Side-chain replacements in an antibody Fv directed at a Campylobacter RepL domain protein

A binder at this site had to cover exposed hydrophobic side chains set among lysines, an arginine, a glutamate and several amides, all groups that are costly to strip of water without a suitable partner. The site spanned helices, a strand and loops of a plasmid replication protein RepL domain-containing protein from Campylobacter.

Target sequence: MELYKSIVSMILGEKKSEIIEFIANNLDDDKRFKYTIKELCDELNISKPTAIETINLLTQKRVIKKIKNGVYQLNI

Starting Fv: VH: EVQLVQSGAEVKKPGASVKVSCKASGYTFTDYDMHWVRQAPGQGLEWIGGIDLYDGETIYRRKFQGRVTMTADTSTSTVYMELSSLRSEDTAVYYCARKYGSYLDYWGQGTLVTVSS VL: DVQVTQSPSSLSASVGDRVTITCRSSQSDEDLDDAIVLSWYLHKPGKAPQLLIYEDVRRASGVPDRFSGSGSGTDFTLTISSLQPEDFATYYCMQDYDDELTFGQGTKVEIK

This is the structural model for those sequences.
């Protein structure tokens, strides 16, 4: 069991935790996540505001950096 | 309390340069981008450009490319915007604004720059 | 380049009126780089612009609930359900596309 996943889910809620897990599992070889907000919403069946809030939080905390629309670089 | 405090009004002649400062307080300076927006008399808001305060990368509206330079001093939490080769149509109130996500949440009080012969 | 067309450019209204302002992005729905995200600002002469609505529909802190945002795709609306004396101002929408910001032309709301 992933203790860190449980902690994240308790702090941010289940939907945001699912988004973070999806990002972690869908990095390419350069540690880039290549999904638009629309694609992310469609893939996870989540709302636009929830996806944007999660992306904004990760970007503000410098976990990811937006390179351009639909392309995010992992910074950790 | 987030505050953005800008330098005072400037009067310049055509062809000169102006450098406006924006001092930030109440938050971690490098966690947010800073953007500049102006409003000429009788006109709407016009975006000039922005600077990523973490790595210093800048983006400028094409109209201003080559005439605008944005810099920052992290030790004083201050952003600068310099506009060169001034023309009368550059007369405007210039605002700094903090960007979070896709929006500008806090704005400076504005700096009037007047360009007159 | 992204263009944002705001309408109307001005309107006259009375206290208590319902006011609707629209913005349209020139970014096509078929050009699906990302979802379009809009914010709305209030601007009074001599004061800094003030964020009202972000991420299309979310009210900024301290903004009264008579202000609401709506829209999707390329068409977005700001609604003031019952206009108050302090609401006479110029309103702007703004789109962020890859950190390039585009404002609408503005809508001046004047007292009738």
């Amino acid at each position: 069991m992933e203790l860190y996943k449980s902690i994240v889910s308790m702090i941010l809620g289940e939907k945001k935790s699912e988004i973070i897990e999806f990002i972690a599992n869908n990095l390419d070889d350069d540690k880039r996540f290549k999904y638009t907000i629309k694609e992310l919403c469609d893939e996870l069946n989540i709302s636009k505001p929830t996806a944007i809030e999660t992306i904004n939080l990760l970007t503000q905390k410098r976990v990811i950096k937006k390179i351009k629309n639909g392309v995010y670089q992992l910074n950790i | 309390e987030v505050q953005l405090v800008q330098s005072g009004a400037e009067v310049k002649k055509p062809g000169a340069s102006v450098k406006v400062s924006c001092k930030a307080s109440g938050y971690t300076f490098t966690d947010y981008d800073m953007h500049w927006v102006r409003q000429a008399p009788g006109q709407g808001l016009e975006w000039i450009g922005g600077i990523d305060l973490y790595d210093g990368e800048t983006i400028y509206r094409r109209k201003f490319q080559g005439r605008v330079t944005m810099t920052a001093d992290t030790s004083t939490s201050t952003v600068y915007m310099e506009l060169s080769s001034l023309r009368s149509e550059d007369t405007a109130v210039y605002y700094c604004a903090r960007k979070y996500g896709s929006y500008l949440d806090y704005w400076g009080q504005g700096t009037l720059v007047t360009v007159s012969s | 380049d992204v263009q944002v067309t705001q309408s109307p450019s001005s309107l006259s209204a009375s206290v208590g009126d319902r006011v609707t302002i629209t913005c349209r992005s020139s970014q096509s729905d078929e050009d699906l780089d990302d979802a379009i995200v809009l914010s709305w600002y209030l601007h009074k002469p001599g004061k800094a612009p003030q964020l009202l609505i972000y991420e299309d529909v979310r009210r900024a802190s301290g903004v009264p609930d008579r202000f609401s945002g709506s829209g999707s795709g390329t068409d977005f609306t700001l609604t003031i359900s019952s206009l108050q004396p302090e609401d006479f101002a110029t309103y702007y929408c703004m789109q962020d596309y890859d950190d390039e910001l585009t404002f609408g032309q503005g809508t001046k709301v004047e007292i009738k």

All structures and binding outcomes described here were predicted by a computational model, and none was measured. Binder residues are marked VH or VL and numbered sequentially along each chain, not by an antibody scheme. Residues without a chain label belong to the target.

(1) VH G101→R, in CDR-H3, came out behind the starting design in the prediction. The glycine had only grazed target N56, and with arginine the Fv could not be placed reliably. The loop may have needed the small size or backbone freedom of glycine.

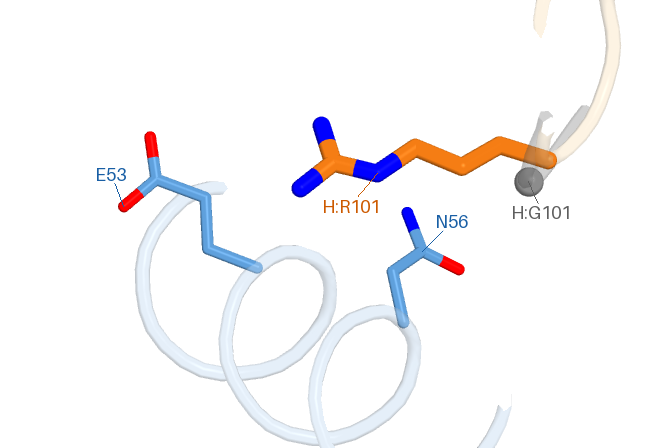
VH G101→R beside target E53 and N56, with the old residue in gray, the new side chain in orange and target residues in blue. Throughout, dashed lines are the polar contacts of just the one model drawn; the text follows the consensus of the predictions, so the two can differ.

(2) VL Y97→E, in CDR-L3, was inferior to the starting design by the score. The tyrosine had made marginal contact with target N69, and the variant had no dependable binding geometry. So faint a contact did not explain the loss, although the ring may have supported its own loop.

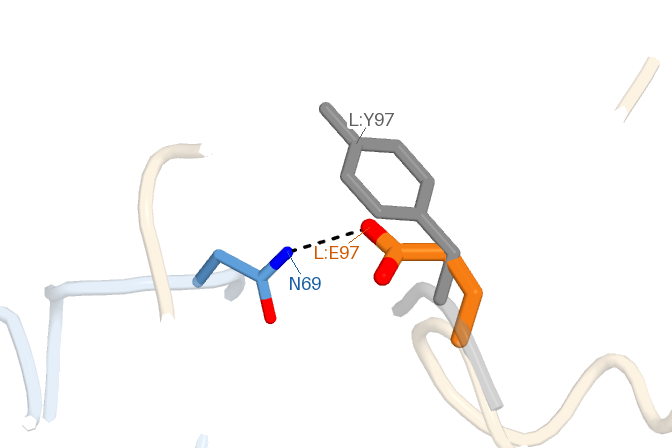
VL Y97→E, shown with target N69.

(3) With VH G101→F, predicted affinity decreased relative to the start. The light contact with target N56 again gave way to an uncertain pose. Since an aromatic and a charged side chain fared alike, bulk or lost flexibility seemed a likelier cause than charge, and the glycine stayed.

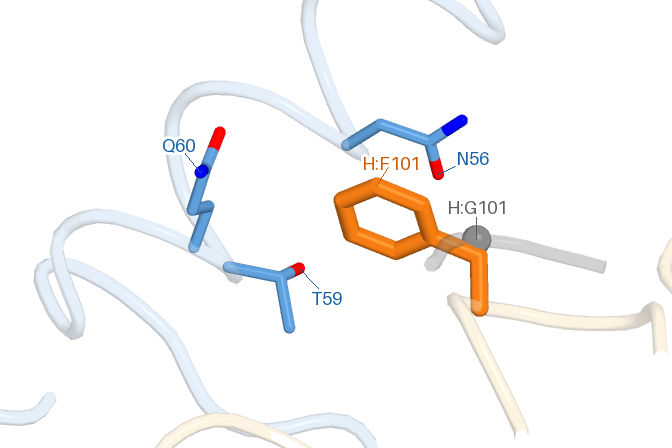
VH G101→F near target N56, T59 and Q60.

(4) VL E55→A, in CDR-L2, came out far ahead of the starting design in the prediction. The glutamate had rested against target I52 and hydrogen-bonded to N56, but its carboxylate lay close to that of E53. Alanine gave up the hydrogen bond and fitted against P49 and I52. Next to it, VL Y54 gained packing and a hydrogen bond with E53, while VL D56 gained packing against K48. Relief of charge repulsion beside a nonpolar patch probably outweighed the lost bond. This variant became the best design so far.

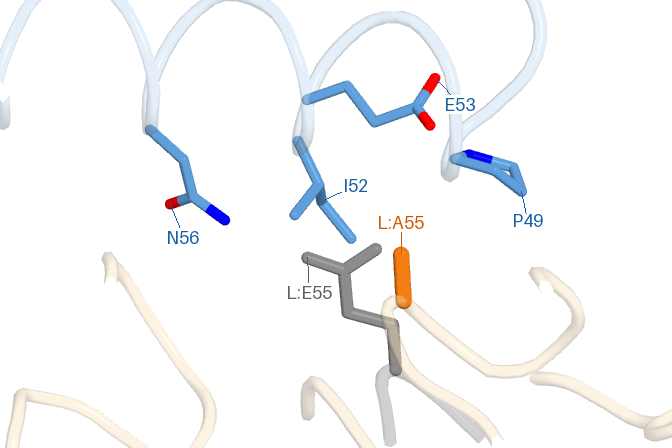
VL E55→A among target P49, I52, E53 and N56.

(5) Predicted affinity decreased when VH Y54→E, in CDR-H2, was added to the best design so far. The tyrosine had lain against target R62. Glutamate kept that contact and added a salt bridge, and the backbone of VH D31 also hydrogen-bonded to R62. These gains did not account for the result. One possibility was the cost of another carboxylate in a loop already carrying VH D52, VH D55 and VH E57.

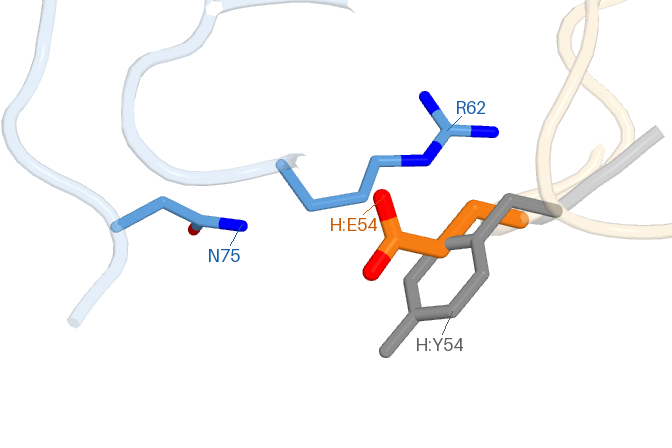
VH Y54→E, shown with target R62 and N75.

(6) VL A35→P, in CDR-L1, was far inferior to the best design so far by the score. Proline touched target I37 and K48, as alanine had. Elsewhere, however, VL A55 left I52, and hydrogen bonds were lost between VL Y54 and E53 and between the VL D98 backbone and N69. Proline restricts the backbone and has no amide hydrogen, so it may have reshaped the loop and shifted the light chain on the target.

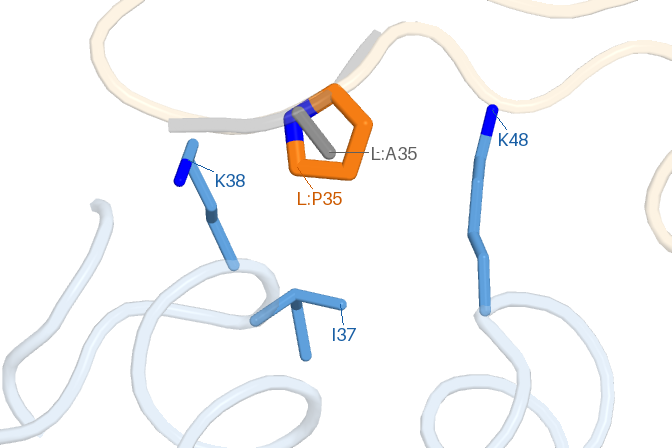
VL A35→P beside target I37, K38 and K48.

(7) VH Y54→R fell far behind the best design so far in the prediction. Arginine still lay against target R62, but it set a positive charge beside another where the tyrosine had been neutral. VL Y54 also lost its hydrogen bond to E53, and VL A55 its contact with P49. Both charges had now been disfavored at this position, and direct repulsion plausibly explained the larger penalty for arginine.

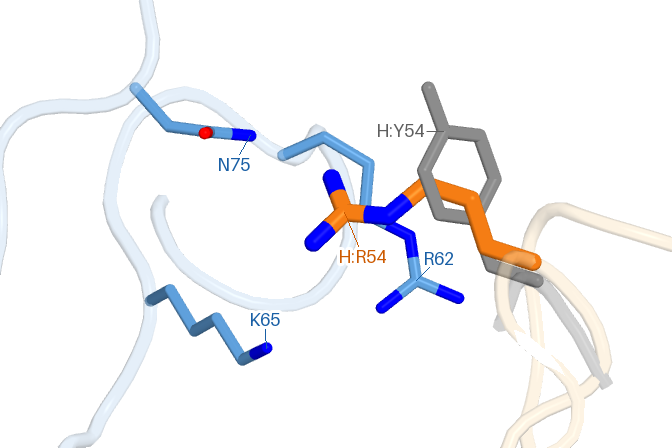
VH Y54→R near target R62, K65 and N75.

(8) VL V37→G, in CDR-L1, sharply decreased predicted affinity. Valine had covered target I52, which glycine scarcely reached. In the same loop, VL D34 and VL A35 lost their packing against target I37, and VL D34 lost its hydrogen bond to that residue's backbone, although VL Y97 gained contact with N69. The valine probably served both to bury hydrophobic surface and to position the loop, and it was retained.

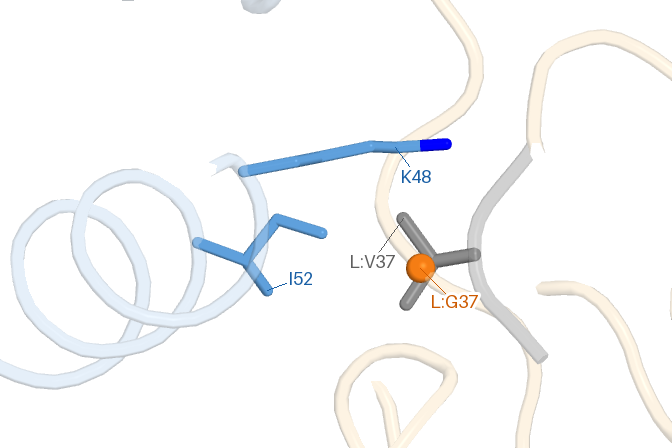
VL V37→G, shown with target K48 and I52.

(9) VL D34→Q + VL V37→L, both in CDR-L1, came out far behind the best design so far in the prediction. The aspartate had nestled among target T36, I37 and N69 and hydrogen-bonded to the I37 backbone, while the valine had contacted I52. No trustworthy pose emerged for the variant. Either longer side chain might have spoiled a close fit, but their effects could not be separated.

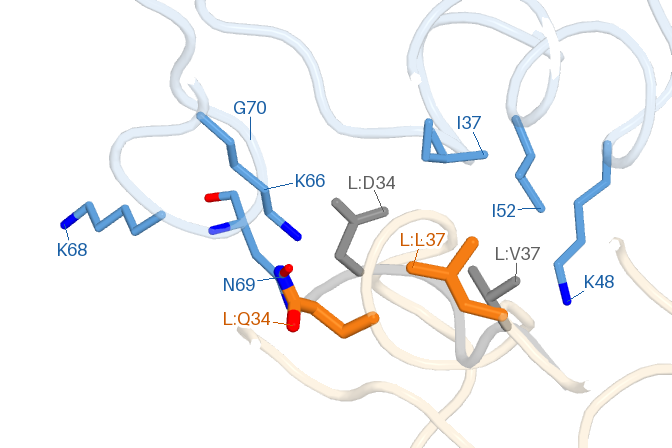
VL D34→Q + VL V37→L, with the variant superimposed on the earlier design's pose, near target I37, K48, I52 and N69.

(10) VL D31→E, in CDR-L1, was superior by the score and joined VL E55→A in the best design so far. Neither aspartate nor glutamate made a persistent contact with the target. The replacement kept the charge and added one methylene group, and the contacts offered no explanation for the gain.

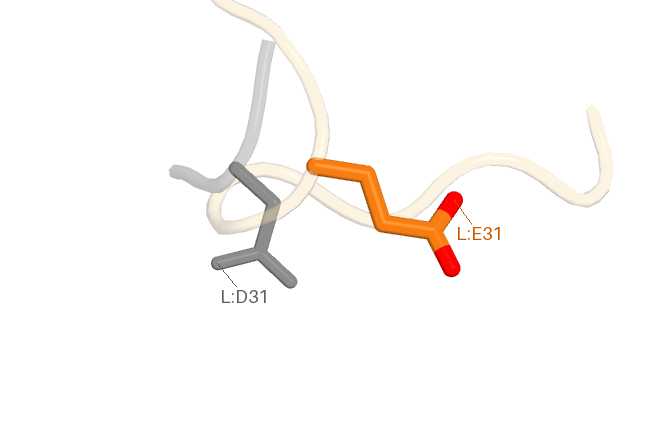
VL D31→E, with no target residue near enough to be drawn.

(11) With VH S102→Q + VL D96→Y, in CDR-H3 and CDR-L3 respectively, predicted affinity increased. The serine had only brushed target I52 and N56, whereas glutamine hydrogen-bonded to N56. The aspartate had lacked a stable target partner, whereas tyrosine hydrogen-bonded to K66. VL D33 gained a hydrogen bond to N69, while those from VL D98 to N69 and from the VH D31 backbone to Q60 disappeared. The longer side chains apparently reached polar groups that the shorter ones could not. Neither could be credited alone, and both were carried forward.

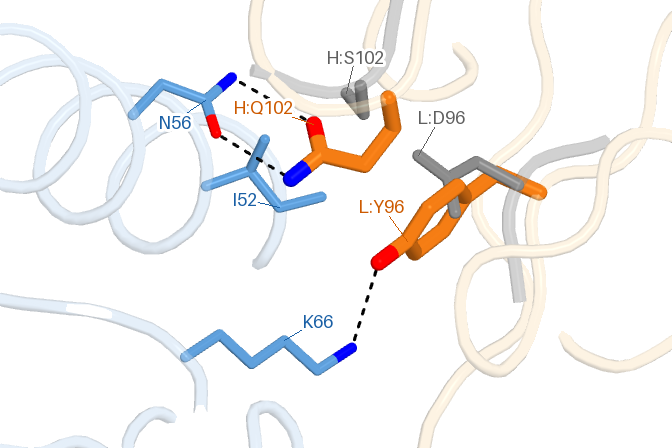
VH S102→Q + VL D96→Y beside target I52, N56 and K66.

(12) VL V37→Y + VL D56→E + VL Y97→T, spread over all three light-chain CDRs, was far inferior to the best design so far by the score. VL Y37 still lay on target I52, and VL E56 preserved the packing and salt bridge with K48, but VL T97 lost the tyrosine's faint contact with N69. VL D98 gained a hydrogen bond to N69 as VL D33 lost one, while VL D34 parted from T36 and VL A55 from I52. Crowding by the new ring near I52 was a possible cause, though no replacement was tested alone.

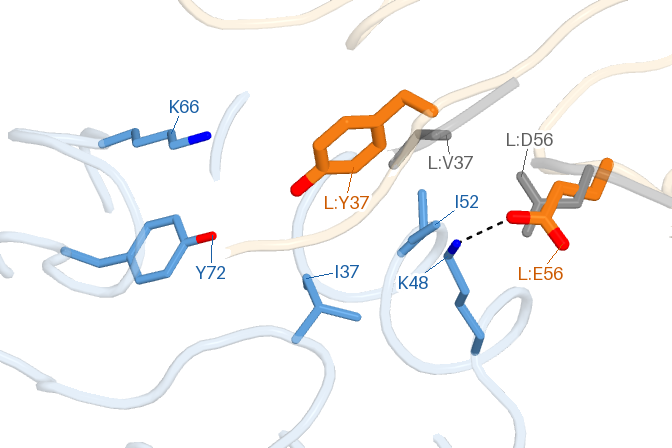
VL V37→Y + VL D56→E among target I37, K48, I52, K66 and Y72.

(13) VL D34→L + VL D56→M produced a large decrease in predicted affinity. Leucine abandoned the aspartate's place at target T36, I37 and N69, including the backbone hydrogen bond, and merely skimmed Y72. Methionine stayed against K48 but could not form the salt bridge. VL D33 exchanged its bond to N69 for contacts with T36 and the target I37 backbone, and VL D99 paired with K66, while VL Y54 and VL A55 lost packing against E53 and I52, respectively. One or both of the removed carboxylates probably anchored the light chain, and both aspartates were kept.

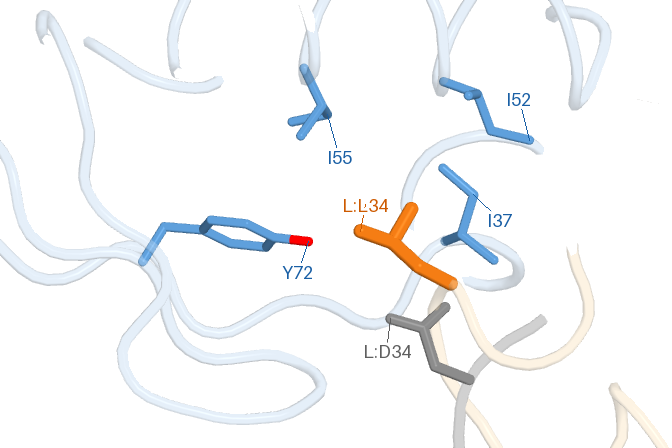
VL D34→L, with the earlier binder superimposed on the new pose, near target I37, I52, I55 and Y72.

(14) VH Y54→G + VL A35→F + VL V37→I came out ahead in the prediction and became the best design so far. VL A35 had by then been only loosely in touch with target I37 and K48, whereas phenylalanine lay across target I37, K38, C41 and K48. VL I37 maintained the valine's contact with I52, and VH G54 gave up most of the tyrosine's contact with R62. VH D52 gained a salt bridge to K65, and VL D34 and VL D98 gained hydrogen bonds to the backbones of K38 and N69, respectively. VL Y54 released E53, and VL D33 lost its bond to N69. Burial of nonpolar surface by the phenylalanine was a plausible contributor, but the gain belonged to the three replacements together.

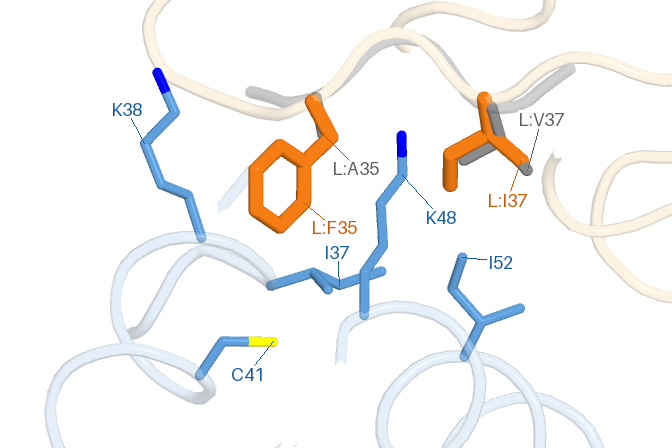
VL A35→F + VL V37→I, shown with target I37, K38, C41, K48 and I52.

(15) VL D98→L, in CDR-L3, finished about level with the best design so far in the prediction and was not adopted. Leucine remained against target N69 without the aspartate's hydrogen bond to its backbone. VH D31 replaced VH D52 in pairing with R62, and hydrogen bonds formed from VL D34 to N69 and from VL Y54 to E53. VH E57 lost its salt bridge to K65, and VL D34 its packing against target I37. These changes seemed to cancel, suggesting that the replaced carboxylate was dispensable.

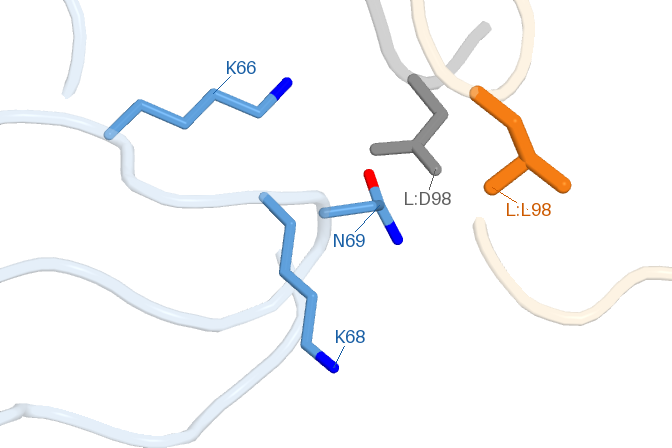
VL D98→L beside target K66, K68 and N69.

The best design overall was variant 14, which carried VH Y54→G + VH S102→Q + VL D31→E + VL A35→F + VL V37→I + VL E55→A + VL D96→Y. It stood far ahead of the start in the prediction, and its interface was modelled with confidence.

Final Fv: VH: EVQLVQSGAEVKKPGASVKVSCKASGYTFTDYDMHWVRQAPGQGLEWIGGIDLGDGETIYRRKFQGRVTMTADTSTSTVYMELSSLRSEDTAVYYCARKYGQYLDYWGQGTLVTVSS VL: DVQVTQSPSSLSASVGDRVTITCRSSQSDEELDDFIILSWYLHKPGKAPQLLIYADVRRASGVPDRFSGSGSGTDFTLTISSLQPEDFATYYCMQYYDDELTFGQGTKVEIK

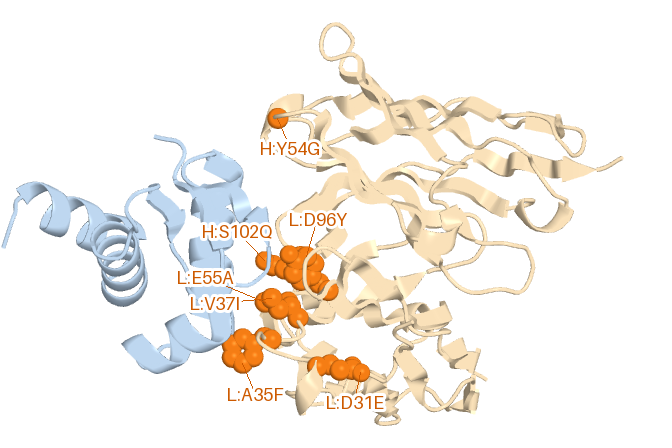
The whole final complex, with the target in pale blue, the binder in pale orange and side chains that differ from the start as orange spheres.

The predictions favored a binder that met the target's hydrophobic surface with nonpolar light-chain residues. The clearest case was alanine at VL 55, against P49 and I52. Valine or isoleucine suited VL 37, also against I52, and phenylalanine at VL 35 covered target I37 and C41 as part of a favorable combination. Around these, the preferred design used acidic residues: VL D34 at the backbone of target I37 and K38, VL D56 at K48, and VH D52, VH D55 and VH E57 at the basic patch formed by R62 and K65. VL R58 paired with E53, and VH Y100 lay on N56 and Q60. Long, neutral hydrogen-bonding side chains at VH 102 and VL 96, favored as a pair, reached N56 and K66.

The predictions disfavored like charges facing target E53 or R62, either charge at VH 54, large side chains at VH 101, proline at VL 35, glycine at VL 37 and glutamate at VL 97. Combinations that replaced VL D34 or VL D56 also fell far behind. An added salt bridge did not ensure a predicted gain, whereas the largest gain came from replacing an acid that faced another acid with a small nonpolar residue.